# Shaping a minibinder against an ArsR-type helix-turn-helix protein

The target is an HTH arsR-type domain-containing protein from an unclassified member of the Bacteroidota, and the sequence used may represent just one domain.

Target sequence: MKIVFELTGVNKFQNGGLNGELNGELNKGQQKVFKEIILKPGINASLISKKLNIPFSTVDKHIRVLLKLSIIERRGSKKTGGYYAI

Starting binder, a helical design of 63 residues: MSSFKELIKALVRILRNSSSGKYSKKELRREIRELRKEFKKAKSANPALIRLAIKLLEELEEA

Backbone model:
């Protein structure tokens, strides 16, 4: 049983803005990246890429979506920082 | 209910508990159902985030 019976209407709105604006809906890769951050607070994109066997640039894109949605944050310096669930 | 931020914190807690293996699936299912209900009732400026939360909880229940 699906709890998202209203998705069709929302999908129409989203079709109007296709560029990474799929921000409203996470794909499986984005969900996997979020799970890794939950499991290992402070993990960086490099480790996520290695563990999931997903290209670094793709992981970086997923992280940007998660940041924009305010469900994760980056802490620490640009060099040594990592990602945390809010 | 608390703010939407509190719902996200609850989601994080459930994801961690599911991955730890310290809780039975039955115990987590009740919490998952309750949190899904709370997200369905939530009013947020970001409805896509609500759908993410519901999707993650749904996948967690099926795992």
């Amino acid at each position: 049983m699906k709890i998202v019976f209203e998705l069709t209407g929302v999908n129409k709105f989203q079709n109007g803005g296709l560029n990474g604006e799929l921000n409203g809906e996470l794909n499986k890769g984005q969900q996997k990246v979020f799970k890794e951050i939950i499991l290992k607070p402070g993990i960086n994109a490099s480790l996520i890429s290695k563990k999931l066997n997903i290209p670094f640039s793709t992981v970086d894109k997923h992280i940007r979506v998660l940041l924009k949605l305010s469900i994760i944050e980056r802490r620490g310096s640009k060099k040594t920082g990592g990602y945390y669930a809010i | 209910m608390s703010s939407f931020k509190e719902l996200i914190k609850a989601l994080v807690r459930i994801l961690r508990n599911s991955s730890s293996g310290k809780y039975s699936k039955k115990e987590l299912r009740r919490e998952i159902r309750e949190l899904r209900k709370e997200f369905k009732k939530a009013k947020s400026a970001n409805p896509a985030l609500i759908r993410l939360a519901i999707k993650l909880l749904e996948e967690l229940e099926e795992a």

The target site comprised a helical stretch from Asn27 to Leu39, a second stretch from Leu66 to Ile71, and nearby loop and strand residues including Ile86. All structures and binding effects described here were predicted by computer, and none was measured. Each variant was built on the running best and compared with it, beginning with the starting design.

## Positions across the binder's three helices

The first variant, K9Y/S19L, put hydrophobic side chains into helix 1. The starting design could not be placed reliably on the target, so neither Lys9 nor Ser19 had known partners. The pair was predicted to diminish binding. Its placement was also uncertain, leaving no contacts to explain why.

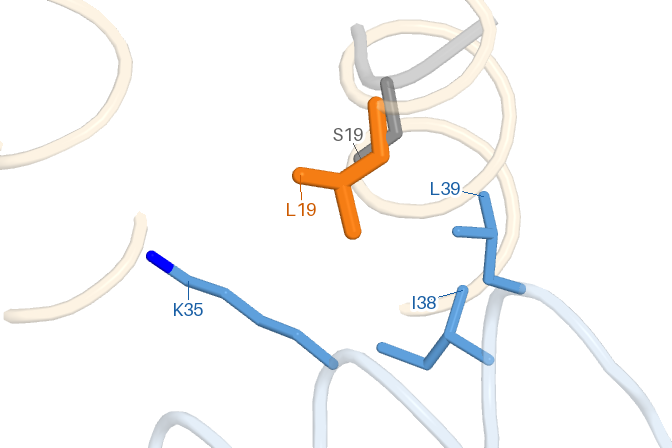
S19L with target Lys35, Ile38 and Leu39 in superimposed models, showing the old side chain in gray, the new in orange and target residues in blue. Each close-up shows one of several predicted models, with close polar atoms joined by dashes; the text counts only contacts that most of the models share.

R16T/L52Q/I54M removed a charge from helix 1 and replaced two branched hydrophobic residues in helix 3, all without established contacts. The modelled interaction got weaker. No dependable pose emerged, though a polar glutamine at 52 may have cost useful nonpolar surface.

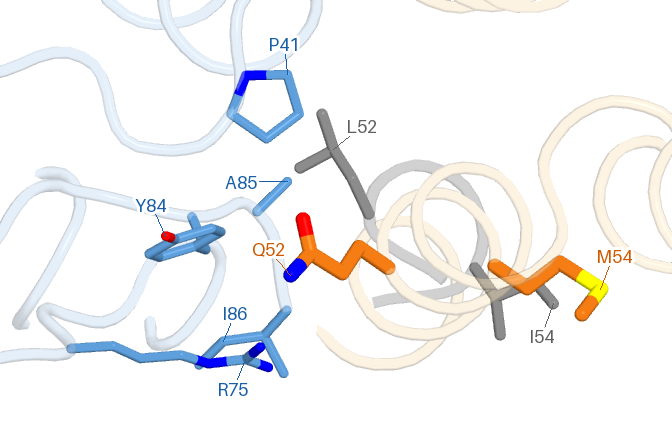
L52Q/I54M with target Pro41, Arg75, Tyr84, Ala85 and Ile86 in superimposed models.

L11K/I54T exchanged two hydrophobic residues, again without known partners, for a charged and a polar one. This variant was expected to be a weaker binder and had no clear docking position. Such substitutions can loosen a helical bundle, but that explanation remained a guess.

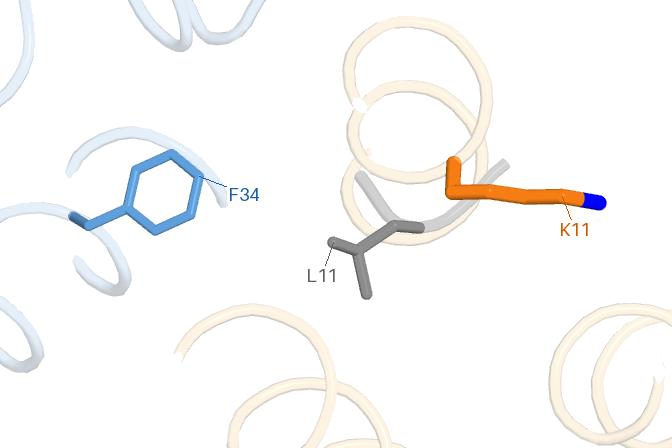
L11K with target Phe34.

R36T/L56N shortened an arginine in helix 2 and made a helix 3 leucine polar, neither having assignable contacts. It was predicted to impair binding, and the pose stayed unresolved. Both replacements favor helices less than the originals, which may have contributed.

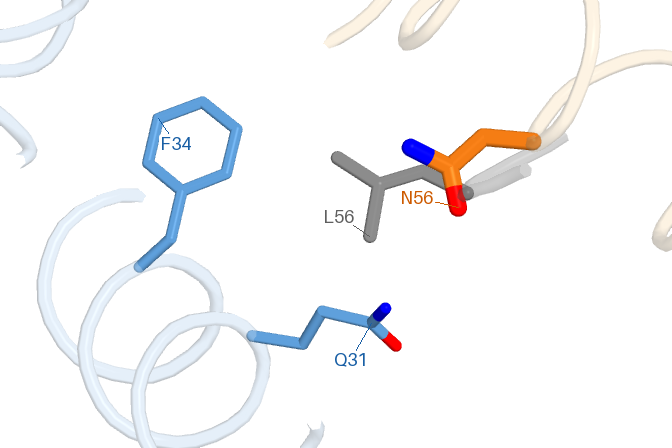
L56N with target Gln31 and Phe34.

## Helices 1 and 3

K5W/E59P replaced charged residues near opposite ends of the chain, whose partners were likewise unknown. The modelled interaction weakened, with no trustworthy pose. Proline lacks the backbone NH used in helical hydrogen bonds and might have disrupted helix 3.

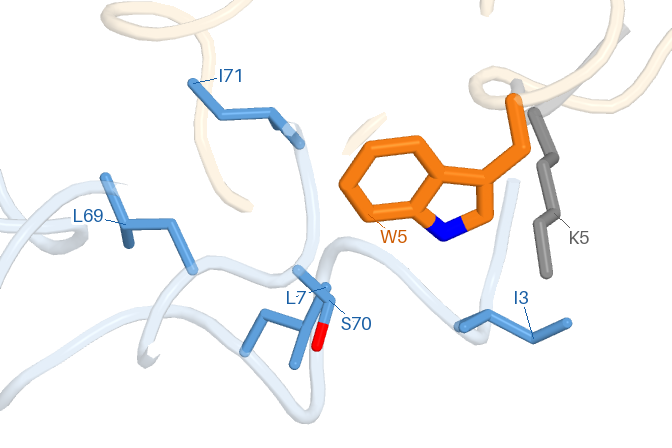
K5W with target Ile3, Leu7, Leu69, Ser70 and Ile71 in superimposed models.

R16M/R36S/E58N neutralized one charge in each helix, at positions with no defined contacts. The combination was predicted to diminish binding. Its placement was too uncertain to suggest a cause.

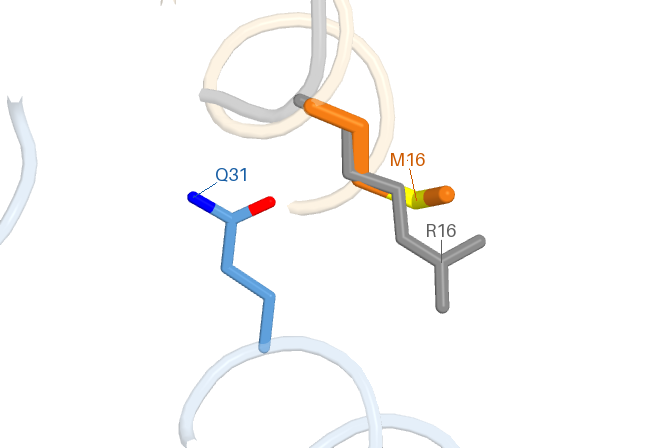
R16M with target Gln31 in superimposed models.

K5M/R16P/E58D revisited three positions whose partners remained unknown. It was expected to bind more weakly and again lacked a reliable pose. A proline within helix 1 was a plausible liability, although every variant replacing Arg16 had fared worse, whatever the replacement.

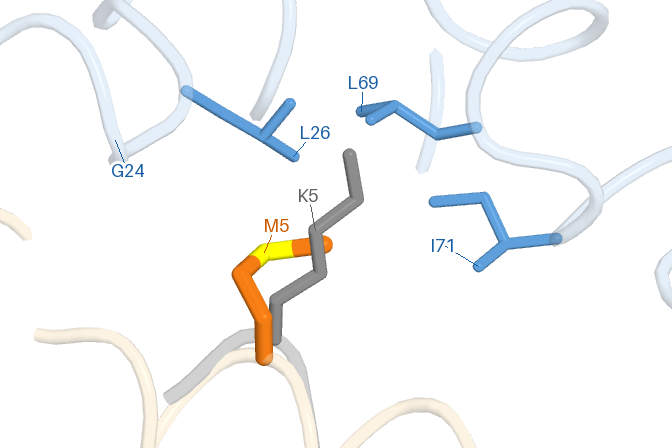
K5M with target Gly24, Leu26, Leu69 and Ile71 in superimposed models.

L52F/A53L/K55E enlarged two hydrophobic side chains and reversed a charge in helix 3, where no contacts had been assignable. It was predicted to boost binding and became the running best. The binder now had a well-defined pose, with its Phe52 against target Leu26, Gln30, Gln31 and Phe34. Binder Leu53 grazed Phe34, and binder Glu55 lay lightly against Asn27 and Gln31. The aromatic ring probably provided an anchor, consistent with the poorer showing of the Gln52 variant, but the three mutations were not tested separately.

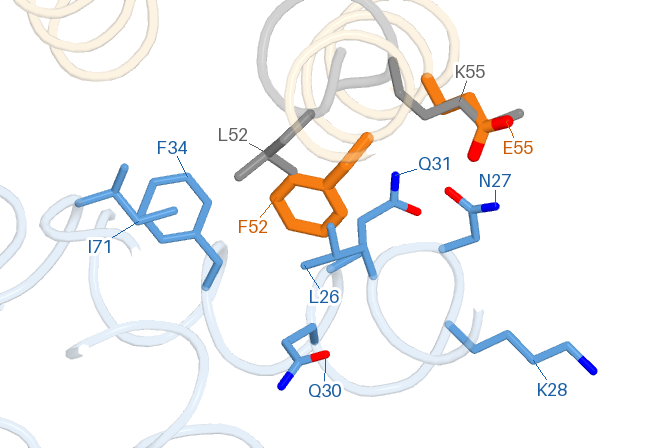
L52F/K55E with target Leu26, Asn27, Lys28, Gln30, Gln31, Phe34 and Ile71.

K5L/E59A changed binder Lys5, which rested on target Ile86, and binder Glu59, which brushed target Gln31. The modelled interaction got much weaker, and the binder no longer had a dependable pose. Those modest contacts hardly explained so large a loss, although removing two charges could have altered how the helices settled.

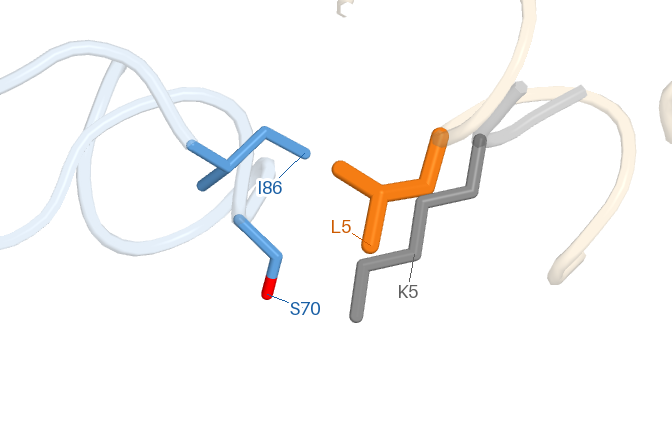
K5L with target Ser70 and Ile86 in superimposed models.

K5L/E59H altered the same residues beside target Ile86 and Gln31, this time with a larger, polar side chain at 59. It was expected to be a far weaker binder, again without a clear pose. Because both variants shared Leu5 and lost Glu59, either change could have been responsible.

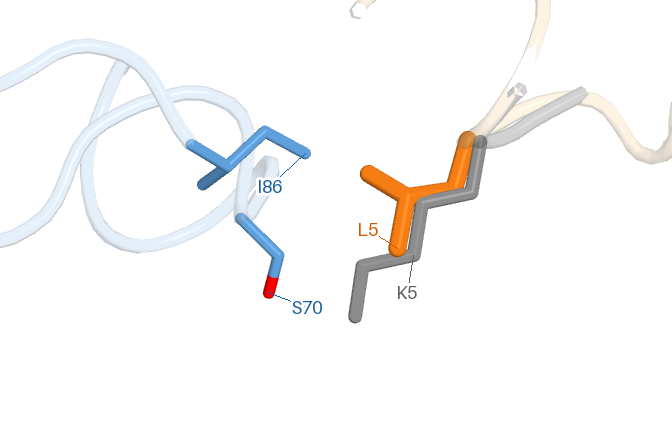
K5L, from the variant with His59, superimposed on the running best beside target Ser70 and Ile86.

## The surfaces around target Leu69 and Lys35

I8L/L49A reshaped binder Ile8, which lay against target Ile86, and trimmed binder Leu49, which contacted target Leu69 and Ile71. The pair was predicted to improve binding greatly and was carried forward. Leu8 reached both Ile71 and Ile86, while Ala49 retained Leu69. Binder Phe52 gained packing against Leu69 and Ile71, and binder Asn46 formed a hydrogen bond to the Leu69 backbone. The smaller residue at 49 may have let its neighbors settle closer, though Leu8 could also have driven the gain.

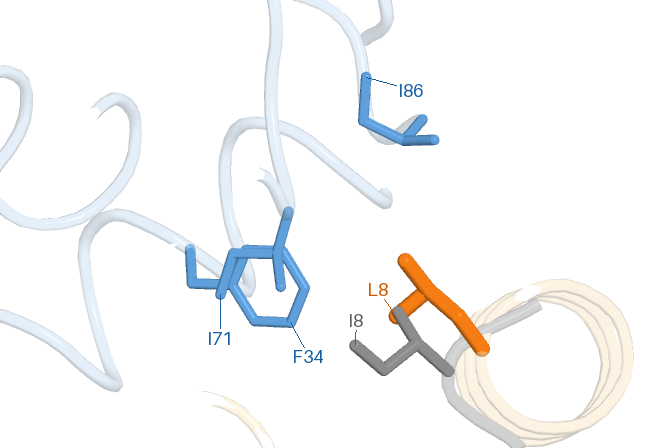
I8L with target Phe34, Ile71 and Ile86.

L56F/L60E changed binder Leu56, which sat against target Gln31, Phe34 and Lys35, and binder Leu60, which only skimmed Lys35. The modelled interaction got stronger, making this the running best. Phe56 kept the leucine's partners and added target Ile38. Glu60 packed against Lys35 and formed a salt bridge with it, while binder Glu59 settled onto Gln31. Both changes made chemical sense: a broad ring could cover more nonpolar surface than leucine or the earlier asparagine, and a carboxylate complemented the lysine. Their separate shares were unknown.

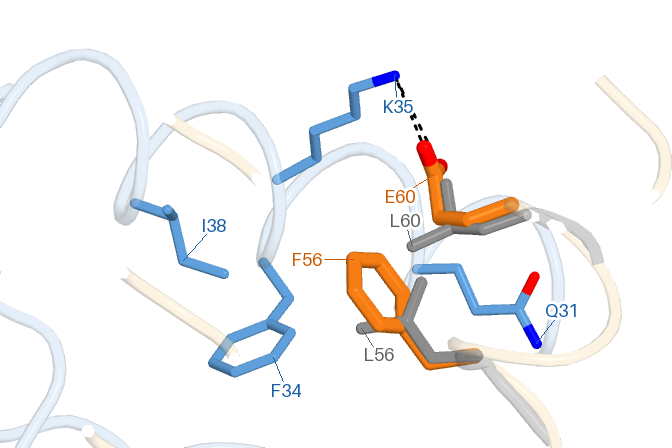
L56F/L60E with target Gln31, Phe34, Lys35 and Ile38 in superimposed models.

## The rim of the interface

K5R/A42L/E55N involved binder Lys5, now only brushing target Ile86, loop residue Ala42, which had no lasting contact, and Glu55, lightly touching target Asn27 and Gln31. Predicted binding was essentially unchanged, so the running best stayed. Arg5 and Leu42 made no persistent contacts, Asn55 grazed Gln31, and binder Phe4 gained packing on target Ile71. These peripheral positions seemed tolerant of the changes, although opposing effects might have cancelled.

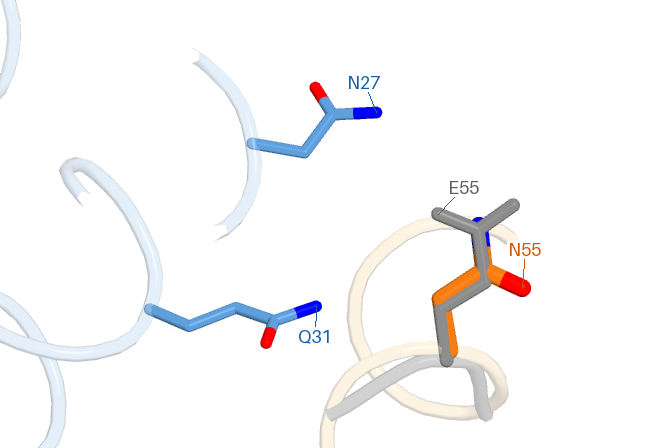
E55N with target Asn27 and Gln31.

A48L/E60W enlarged binder Ala48, at the fringe of target Leu69, and replaced the glutamate paired with target Lys35. It was predicted to impair binding severely. Leu48 made only glancing contacts with target Leu22 and Leu69. Trp60 still lay against Lys35 but could not form the salt bridge, and binder Glu59 lost its packing on Gln31. Losing the charge pair was a likely cause, though the extra bulk at 48 may also have mattered.

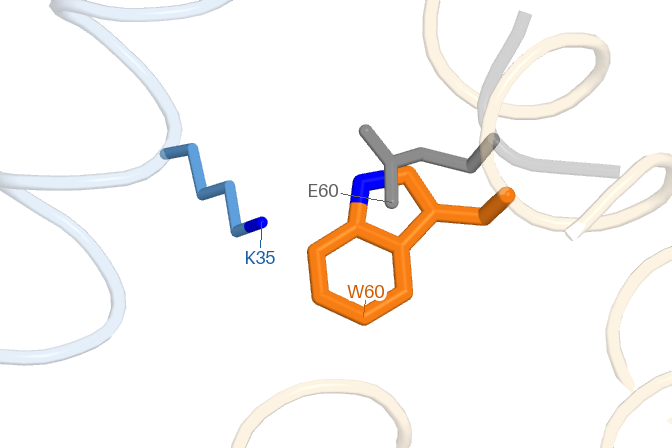
E60W with target Lys35.

K9R/E38A changed binder Lys9 in helix 1 and binder Glu38 in helix 2, neither in regular contact with the target. The variant was expected to be a much weaker binder and could not be placed reliably. Direct contacts did not explain this, and an effect on the binder's own fold was one possibility.

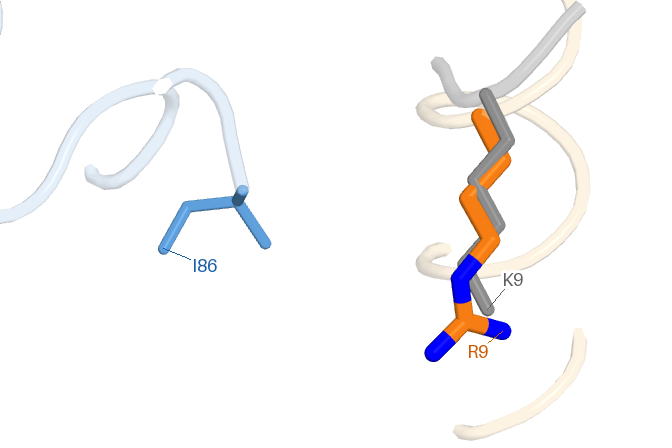
K9R with target Ile86 in superimposed models.

L15V/N46D/E59D altered three contacting binder residues. Leu15 skimmed target Lys35, Ile38 and Leu39, and Asn46 hydrogen-bonded to the Leu69 backbone. Glu59 packed on Gln31 and, in this model, formed a salt bridge with Lys28. The combination was predicted to diminish binding and was not kept.

Val15 packed on Lys35 and Ile38, and binder Phe4, Lys5 and Leu11 gained contacts with target Ile71, Ile86 and Phe34, respectively. However, Asp46 lost the backbone hydrogen bond, plausibly because it lacked asparagine's donor group. The shorter Asp59 packed on and hydrogen-bonded to Gln31 but no longer paired with Lys28. These polar losses may have outweighed the added packing.

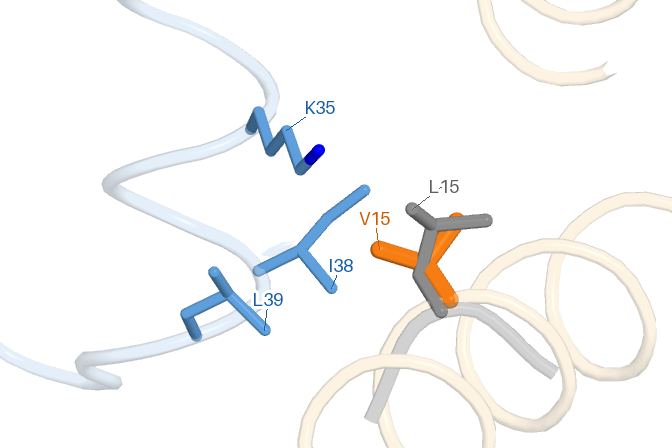
L15V with target Lys35, Ile38 and Leu39.

## The assembled interface

The best design overall carried I8L/L49A/L52F/A53L/K55E/L56F/L60E. It had a confidently modelled interface and was expected to be a far stronger binder than the starting design.

Final sequence: MSSFKELLKALVRILRNSSSGKYSKKELRREIRELRKEFKKAKSANPAAIRFLIEFLEEEEEA

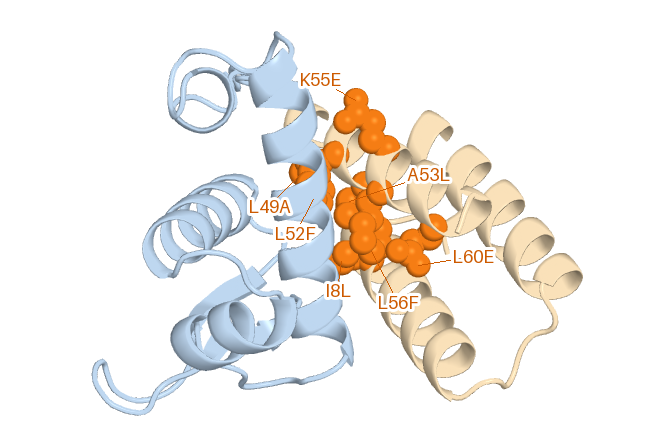
The whole final complex, with the target in pale blue, the binder in pale orange and side chains that differ from the start as orange spheres.

The predictions favored a hydrophobic face on helix 3 centered on two aromatic residues. Binder Phe52 covered target Gln30, Gln31, Phe34, Leu66, Leu69 and Ile71, while Phe56 spanned Gln31, Phe34, Lys35 and Ile38. Leu53 supported them against Phe34 and Ile71, and a small residue at 49 appeared to suit the space beside Leu69. From helix 1, the aliphatic Leu8 met target Ile71 and Ile86, Val12 met Ile38, and the small Ser19 rested on Leu39.

Around this core, the models favored well-matched polar partners. Binder Glu59 and Glu60 paired with target Lys28 and Lys35, while binder Arg16 and Asn46 hydrogen-bonded to the backbones of Ile38 and Leu69. This suggested keeping long acidic side chains at 59 and 60 and hydrogen-bond donors at 16 and 46.

The predictions argued against polar residues at 52 and 56, prolines within helices, trading a salt bridge for hydrophobic bulk, and assuming that residues outside the interface can be changed freely. Every variant combined mutations, so these preferences for individual positions remained inferences.